Q: What is the target, and what are the two starting sequences?

A: It is PhoU, the phosphate-specific transport system accessory protein, from a cyanobacterium; the chain may be one domain of it. PhoU proteins are known for helping bacteria regulate phosphate uptake. The binder is a 70-residue minibinder.

Target sequence: MTRQHFLQDLDDTRSELIWMGSLALMALDDALTALVRSDIAAAQRVKQLEAEVDALNRTIYERCLALINLQAPVARDLRYITAILEAIVDLERVSDYADDIADVALALSGKPLPPFIDQFAAMGERTAEMLRTARESWVHLDRQTGLGVRAMDDAVDADYLRLFSNLSALLEQEPPPDSAVPLNLVLVCKFLERIADHAVNVAEQAAFAAP
Starting binder sequence: DEIFREFLRELQRFASVFAESRDRRYRAELFAEFQEIISRFSAARAAGDEDEQRRALREFIDLVEEAERR

Q: What does the site look like, and how does the starting binder sit on it?

A: The site is mostly helical. It combines a greasy strip (Phe164, Leu171, Leu183, Val186, Leu187, Phe191), an acidic group (Glu50, Asp54, Glu92, Asp96, Asp100) and basic residues (Arg93, Lys190, Arg194). The binder lays two helices on it, joined by a short loop. Its Phe and Leu side chains meet the greasy strip, while its Arg24 and Arg27 face the acids. Structures and binding effects alike are computed by a structure prediction model that scores the interface; none is measured.

Q: The first variant combines Gln12→Leu/Ser16→Asp, both in the binder's helix 1. How does it fare?

A: It is predicted to bind better, and it becomes the working design. Residue 12 touches the target's Phe164 before and after, but Leu is greasy where Gln is polar. Ser16 has no firm contact; Asp16 forms a salt bridge with the target's Lys190. Both changes plausibly help, but the pair can't be split here.

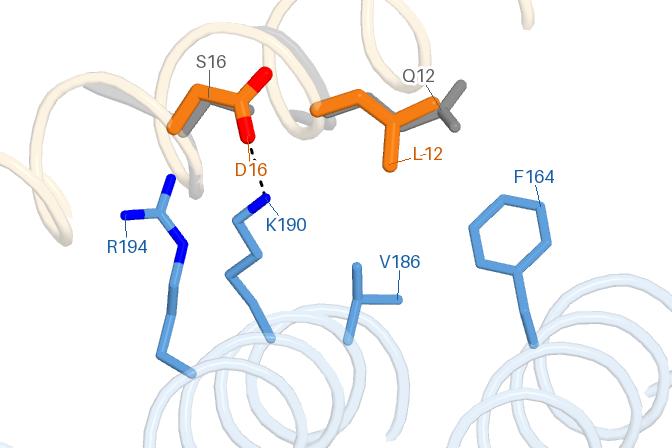
Gln12→Leu/Ser16→Asp near the target's Phe164, Val186, Lys190 and Arg194, with old side chains gray, new ones orange and target residues blue. Each close-up shows one of several predicted models, with close polar atoms joined by dashes; a bond that most other predictions lack is treated as absent in the text.

Q: Next, Ala46→Arg, near the end of helix 2?

A: It ranks level with the working design, which stays as it was. Ala46 has no steady partner. Arg46 reaches the target's Pro177 and Asp178, but no salt bridge forms, which may be why the extra contact brings no predicted gain.

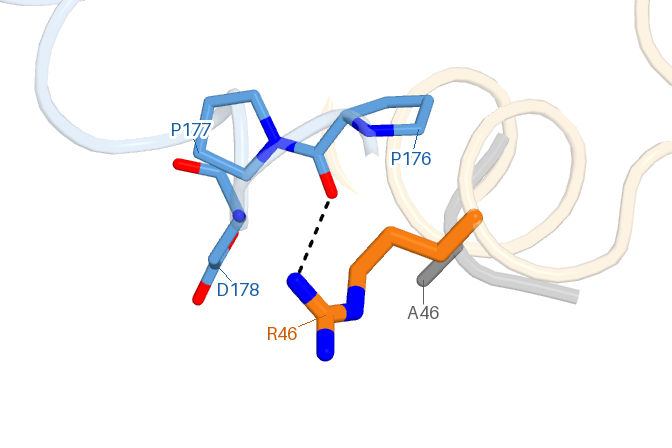
Ala46→Arg beside the target's Pro176, Pro177 and Asp178.

Q: What about Leu12→Tyr, at a position already changed once?

A: This variant is expected to be a weaker binder, so Leu12 stays. Tyr12 keeps the contact with the target's Phe164 and adds Val186, so the contacts don't explain the loss. Tyr's bulk or its polar hydroxyl may suit this greasy spot poorly.

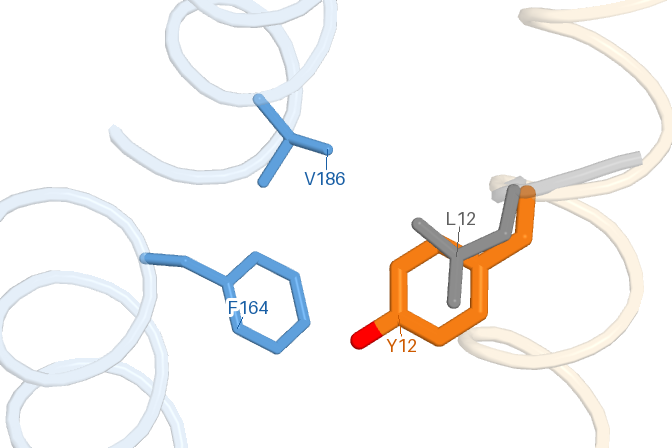
Leu12→Tyr beside the target's Phe164 and Val186.

Q: In helix 2, Phe31 rests on the target's Asp103, Val104 and Ala107. What does Phe31→Leu do?

A: It ranks lower and is not kept. Leu31 holds on to Asp103 but loses Val104 and Ala107, and a hydrogen bond from the binder's Arg45 to the target's Ser179 also disappears. The smaller side chain probably leaves part of the surface uncovered.

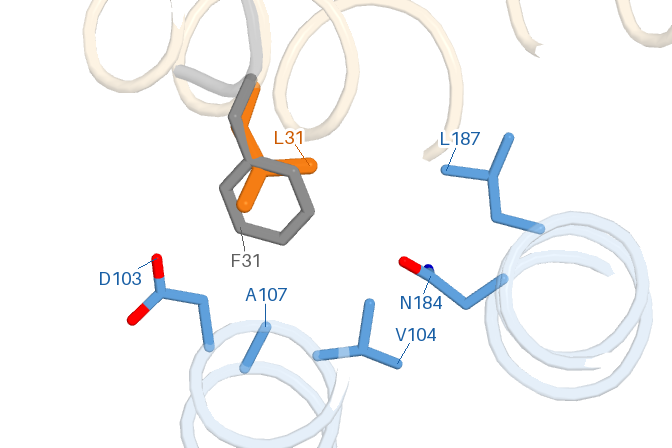
Phe31→Leu among the target's Asp103, Val104, Ala107, Asn184 and Leu187.

Q: And the larger aromatic, Phe31→Trp?

A: That too is predicted to bind worse, and Phe31 remains. Trp31 still meets the target's Asp103 and Val104, but trades Ala107 for Leu187. Since a smaller and a larger side chain both lose ground, Phe's size seems to suit this spot.

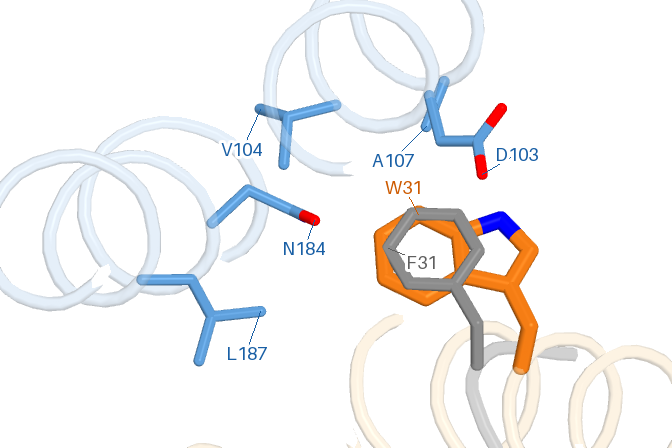
Phe31→Trp among the target's Asp103, Val104, Ala107, Asn184 and Leu187.

Q: Arg24, at the start of helix 2, forms salt bridges with four target acids: Glu50, Asp54, Glu92 and Asp96. What follows from Arg24→Ala?

A: A weaker binder is expected, and the change is dropped. Ala24 has no steady contact with the target, so all four salt bridges go. The likely reason is simple: the acids lose their positive partner.

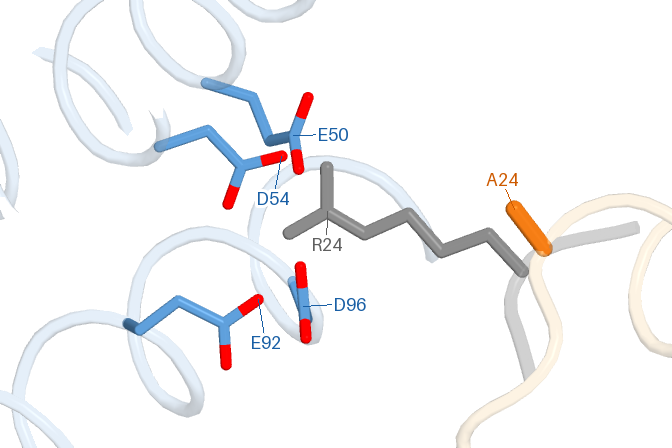
Arg24→Ala facing the target's Glu50, Asp54, Glu92 and Asp96.

Q: Ala15→Val/Phe34→Tyr touches both helices. What is the result?

A: The pair ranks lower, and the working design is unchanged. Val15 keeps the target's Lys190 and adds Leu187. Tyr34 stays on Leu187, and its side chain gains a hydrogen bond to the backbone of Leu183. On paper both gain contacts, so the contacts neither explain the drop nor show which change is responsible.

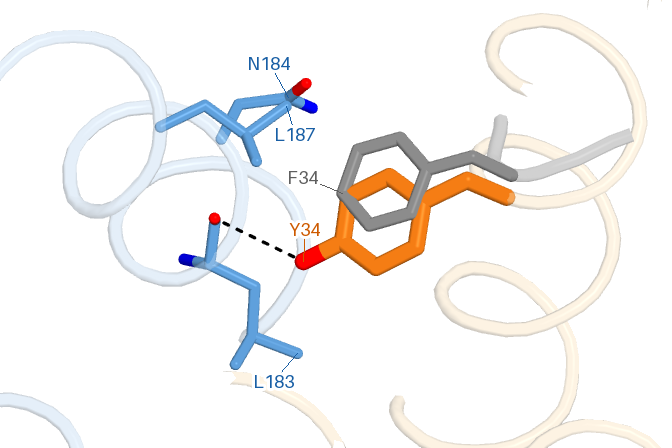
Phe34→Tyr beside the target's Leu183, Asn184 and Leu187.

Q: The loop residue Arg22 pairs with the target's Glu92 but also lies against Arg93, a like charge. How does Arg22→Tyr do?

A: There is no real difference in predicted binding, so Arg22 stays. Tyr22 still rests on Arg93 but gives up the salt bridge with Glu92. Losing an attraction and a repulsion together may roughly cancel out.

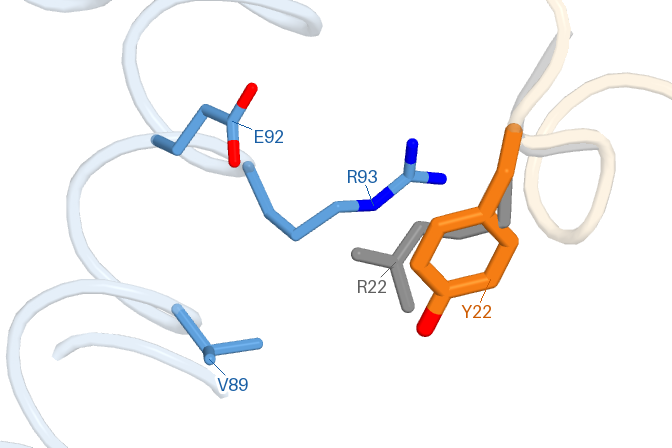
Arg22→Tyr near the target's Val89, Glu92 and Arg93.

Q: Asp16 arrived with Leu12. What does Asp16→Tyr, on its own, show?

A: It ranks about equal, and Asp16 is retained. The salt bridge with the target's Lys190 goes, and Tyr16 makes only slight contact there. The charge pair, then, seems to contribute little by itself.

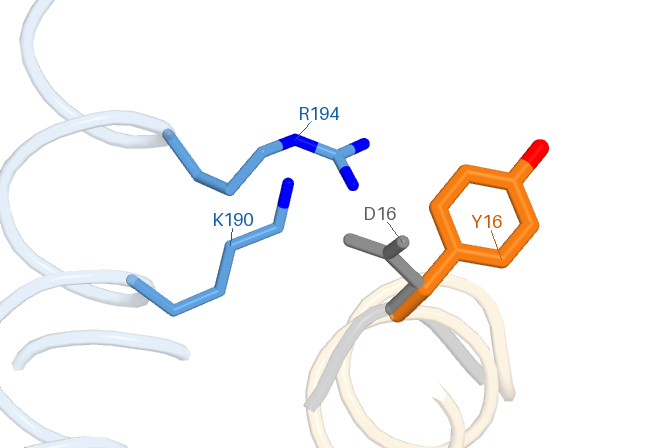
Asp16→Tyr near the target's Lys190 and Arg194.

Q: Phe18, in helix 1, lies on the target's Asp100 and Phe191. What about Phe18→Ile?

A: Predicted binding barely moves, and Phe18 is kept. Ile18 holds Phe191 but loses Asp100. Nearby, the binder's Ala19 loses its packing on the target's Tyr97, while the binder's Phe31 gains Leu187. These small losses and gains may offset one another.

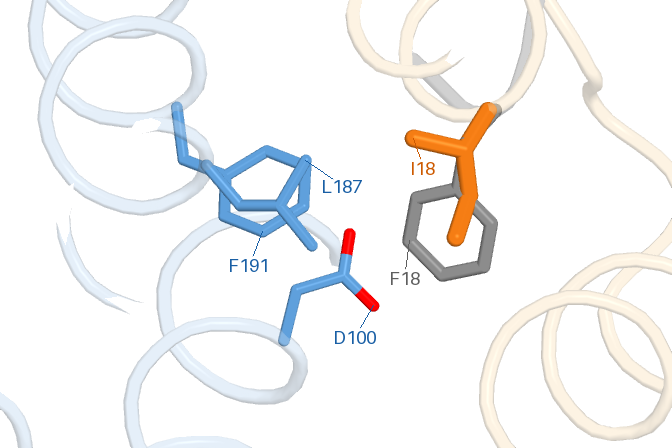
Phe18→Ile near the target's Asp100, Leu187 and Phe191.

Q: Next door, Ala19 touches the target's Tyr97, Lys190 and Arg194, and its backbone hydrogen-bonds to Arg93 and Tyr97. What does Ala19→Met change?

A: The variant is predicted to bind better and becomes the new working design. Met19 keeps all three packing contacts and adds the target's Phe191. Its backbone keeps the hydrogen bond to Tyr97, though not the one to Arg93. A longer, greasy side chain probably covers more of this surface than Ala's single methyl.

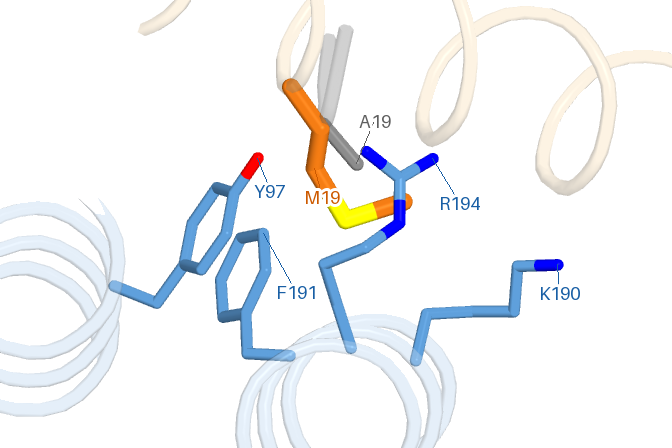
Ala19→Met among the target's Tyr97, Lys190, Phe191 and Arg194.

Q: Back at the acidic group, how does Arg24→Lys compare?

A: It comes out even with the working design, and Arg24 stays. Lys24 keeps salt bridges with the target's Glu50, Asp54 and Asp96, losing only the one with Glu92. Because Ala24 ranks lower and Lys24 does not, positive charge appears to be what matters here.

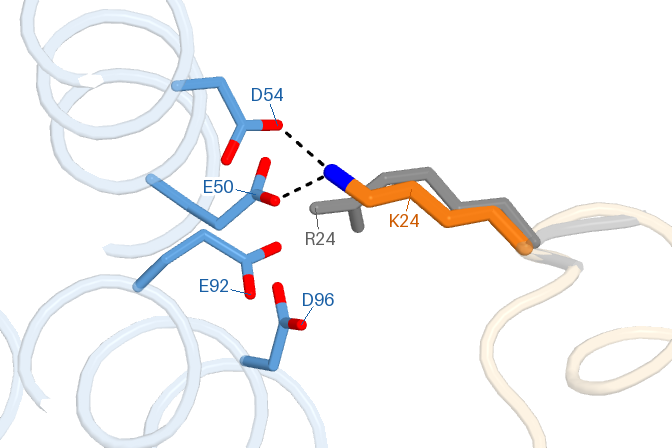
Arg24→Lys facing the target's Glu50, Asp54, Glu92 and Asp96.

Q: In the loop, what of Arg22→Lys?

A: Again the ranking hardly shifts, and the change is not adopted. In the present working design Arg22 rests on the target's Arg93 despite the like charge; Lys22 makes only marginal contact with it. Elsewhere, the binder's Asp16 picks up a salt bridge with the target's Arg194. Neither shift seems to count for much.

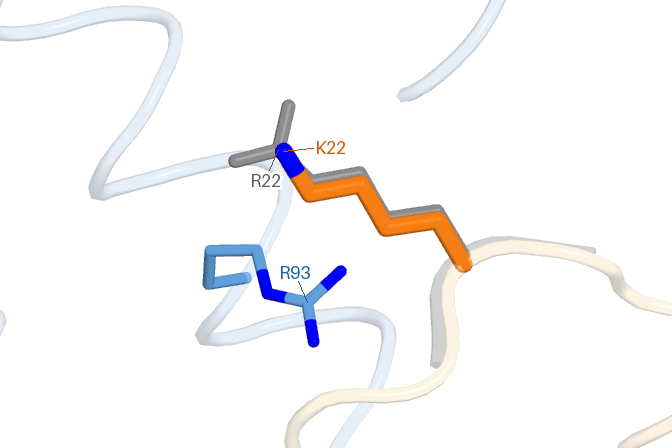
Arg22→Lys beside the target's Arg93.

Q: And the pair Asp16→Glu/Arg22→Tyr?

A: It is predicted to bind about as well as the working design, which stands. Glu16 forms salt bridges with both the target's Lys190 and Arg194, where Asp16 has only Lys190. Tyr22 still lies on Arg93. The added charge pair brings no visible gain, though a small effect from either change could be masked by the other.

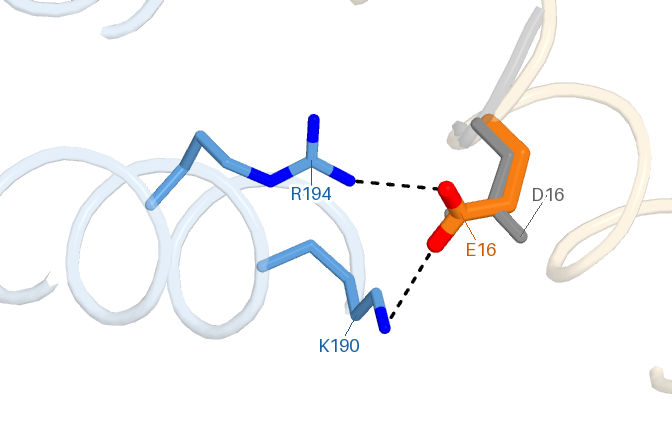
Asp16→Glu near the target's Lys190 and Arg194.

Q: Leu11→Ile/Ala15→Pro alters two more helix 1 positions. What happens?

A: This variant ranks far lower and is rejected. Ile11 keeps Leu11's contacts with the target's Leu183, Val186 and Leu187, and Pro15 even adds Leu187 and Phe191 to Lys190. But the binder's Met19 loses its backbone hydrogen bond to Tyr97. Proline generally disrupts a helix, so it is the likelier culprit, though the pair doesn't prove it.

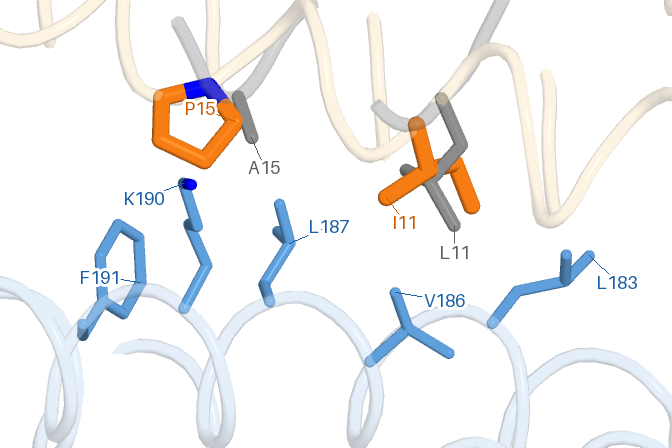
Leu11→Ile/Ala15→Pro near the target's Leu183, Val186, Leu187, Lys190 and Phe191.

Q: Position 12 returns with Leu12→Met. Does it matter?

A: Not noticeably: the two rank alike, and Leu12 remains. Met12 contacts the target's Lys190 instead of Phe164. Both side chains are greasy and of similar size, which may be why they are interchangeable here.

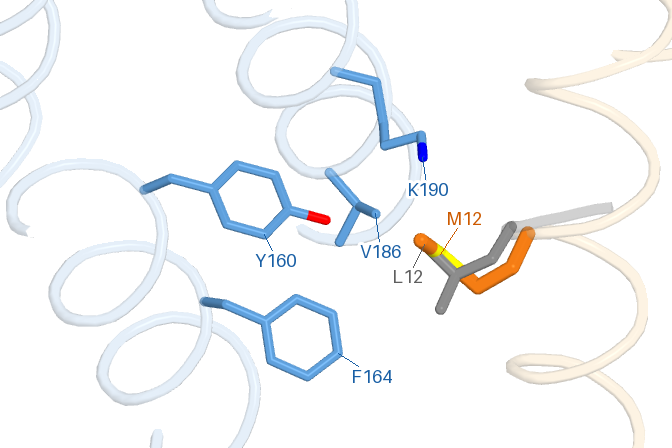
Leu12→Met near the target's Tyr160, Phe164, Val186 and Lys190.

Q: Phe4, near the start of helix 1, packs on the target's Leu171. What does Phe4→Leu do?

A: It is expected to be a stronger binder, and it becomes the working design. Leu4 still packs on Leu171. Around it, the binder's Leu8 also reaches Leu171, Phe41 reaches Leu183, and Arg22 pairs with Glu92. A smaller side chain may let its neighbours settle closer.

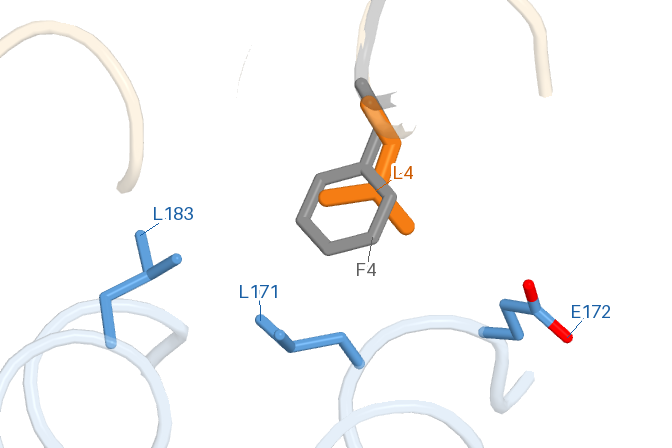
Phe4→Leu near the target's Leu171, Glu172 and Leu183.

Q: What of Asp16→Lys/Arg27→Phe, which replaces a charged residue in each helix?

A: It ranks far lower, so neither change is kept. Lys16 and Phe27 both lack steady contacts, which removes salt bridges with the target's Lys190 and Asp100. The binder's Glu20 and Arg22 also lose theirs, with Arg194 and Glu92. Lys16 places positive charge near a basic patch, and Phe27 takes it away from an acid; either could do the harm.

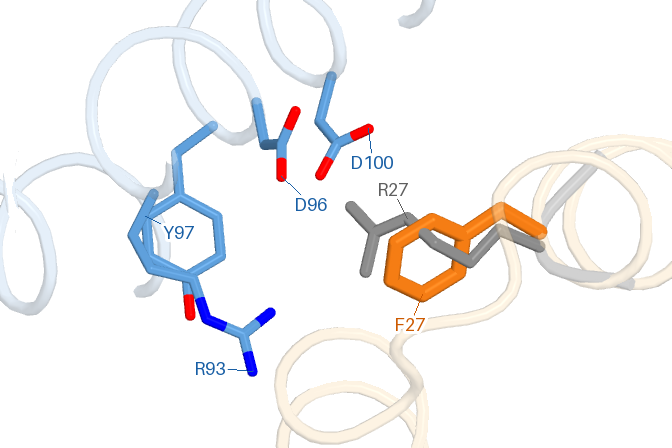
Arg27→Phe near the target's Arg93, Asp96, Tyr97 and Asp100.

Q: Which design is best overall?

A: The one carrying Phe4→Leu, Gln12→Leu, Ser16→Asp and Ala19→Met. It is predicted to bind far better than the start, with a confidently modelled interface.

Final binder sequence: DEILREFLRELLRFADVFMESRDRRYRAELFAEFQEIISRFSAARAAGDEDEQRRALREFIDLVEEAERR

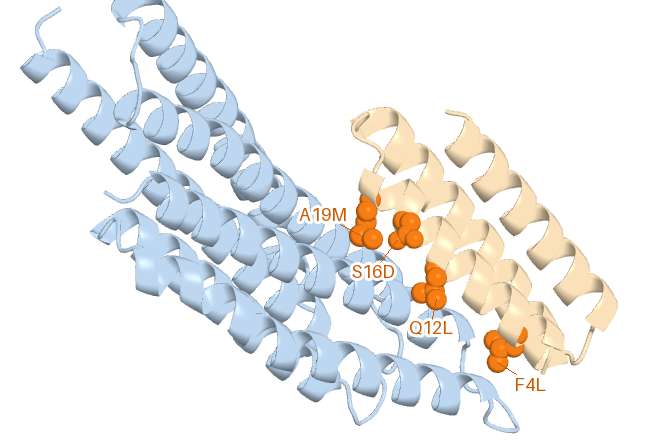
The whole final complex, target pale blue and binder pale orange, with side chains that differ from the start as orange spheres.

Q: So what does this target want from a binder?

A: The predictions favor a greasy face on helix 1. Position 4 prefers Leu to Phe, and position 19 prefers Met to Ala. Position 12 accepts Leu or Met but not Tyr; its switch from Gln looks useful, but came together with Asp16.

On helix 2, Phe31 outranks both Leu and Trp over the target's Asp103, Val104 and Ala107. Position 24 needs a positive charge, Arg or Lys, facing the acids. Arg27 looks worth keeping opposite Asp100, though its only replacement came with Lys16.

Positions 16, 18 and 22 are more forgiving: Asp16 tolerates Tyr, Phe18 tolerates Ile, and Arg22 tolerates Tyr or Lys. What to avoid is losing the charge at position 24 and, less certainly, putting proline within helix 1 or Lys at position 16, beside the target's Lys190 and Arg194. Extra contacts alone are a poor guide, as Tyr12 and Arg46 show.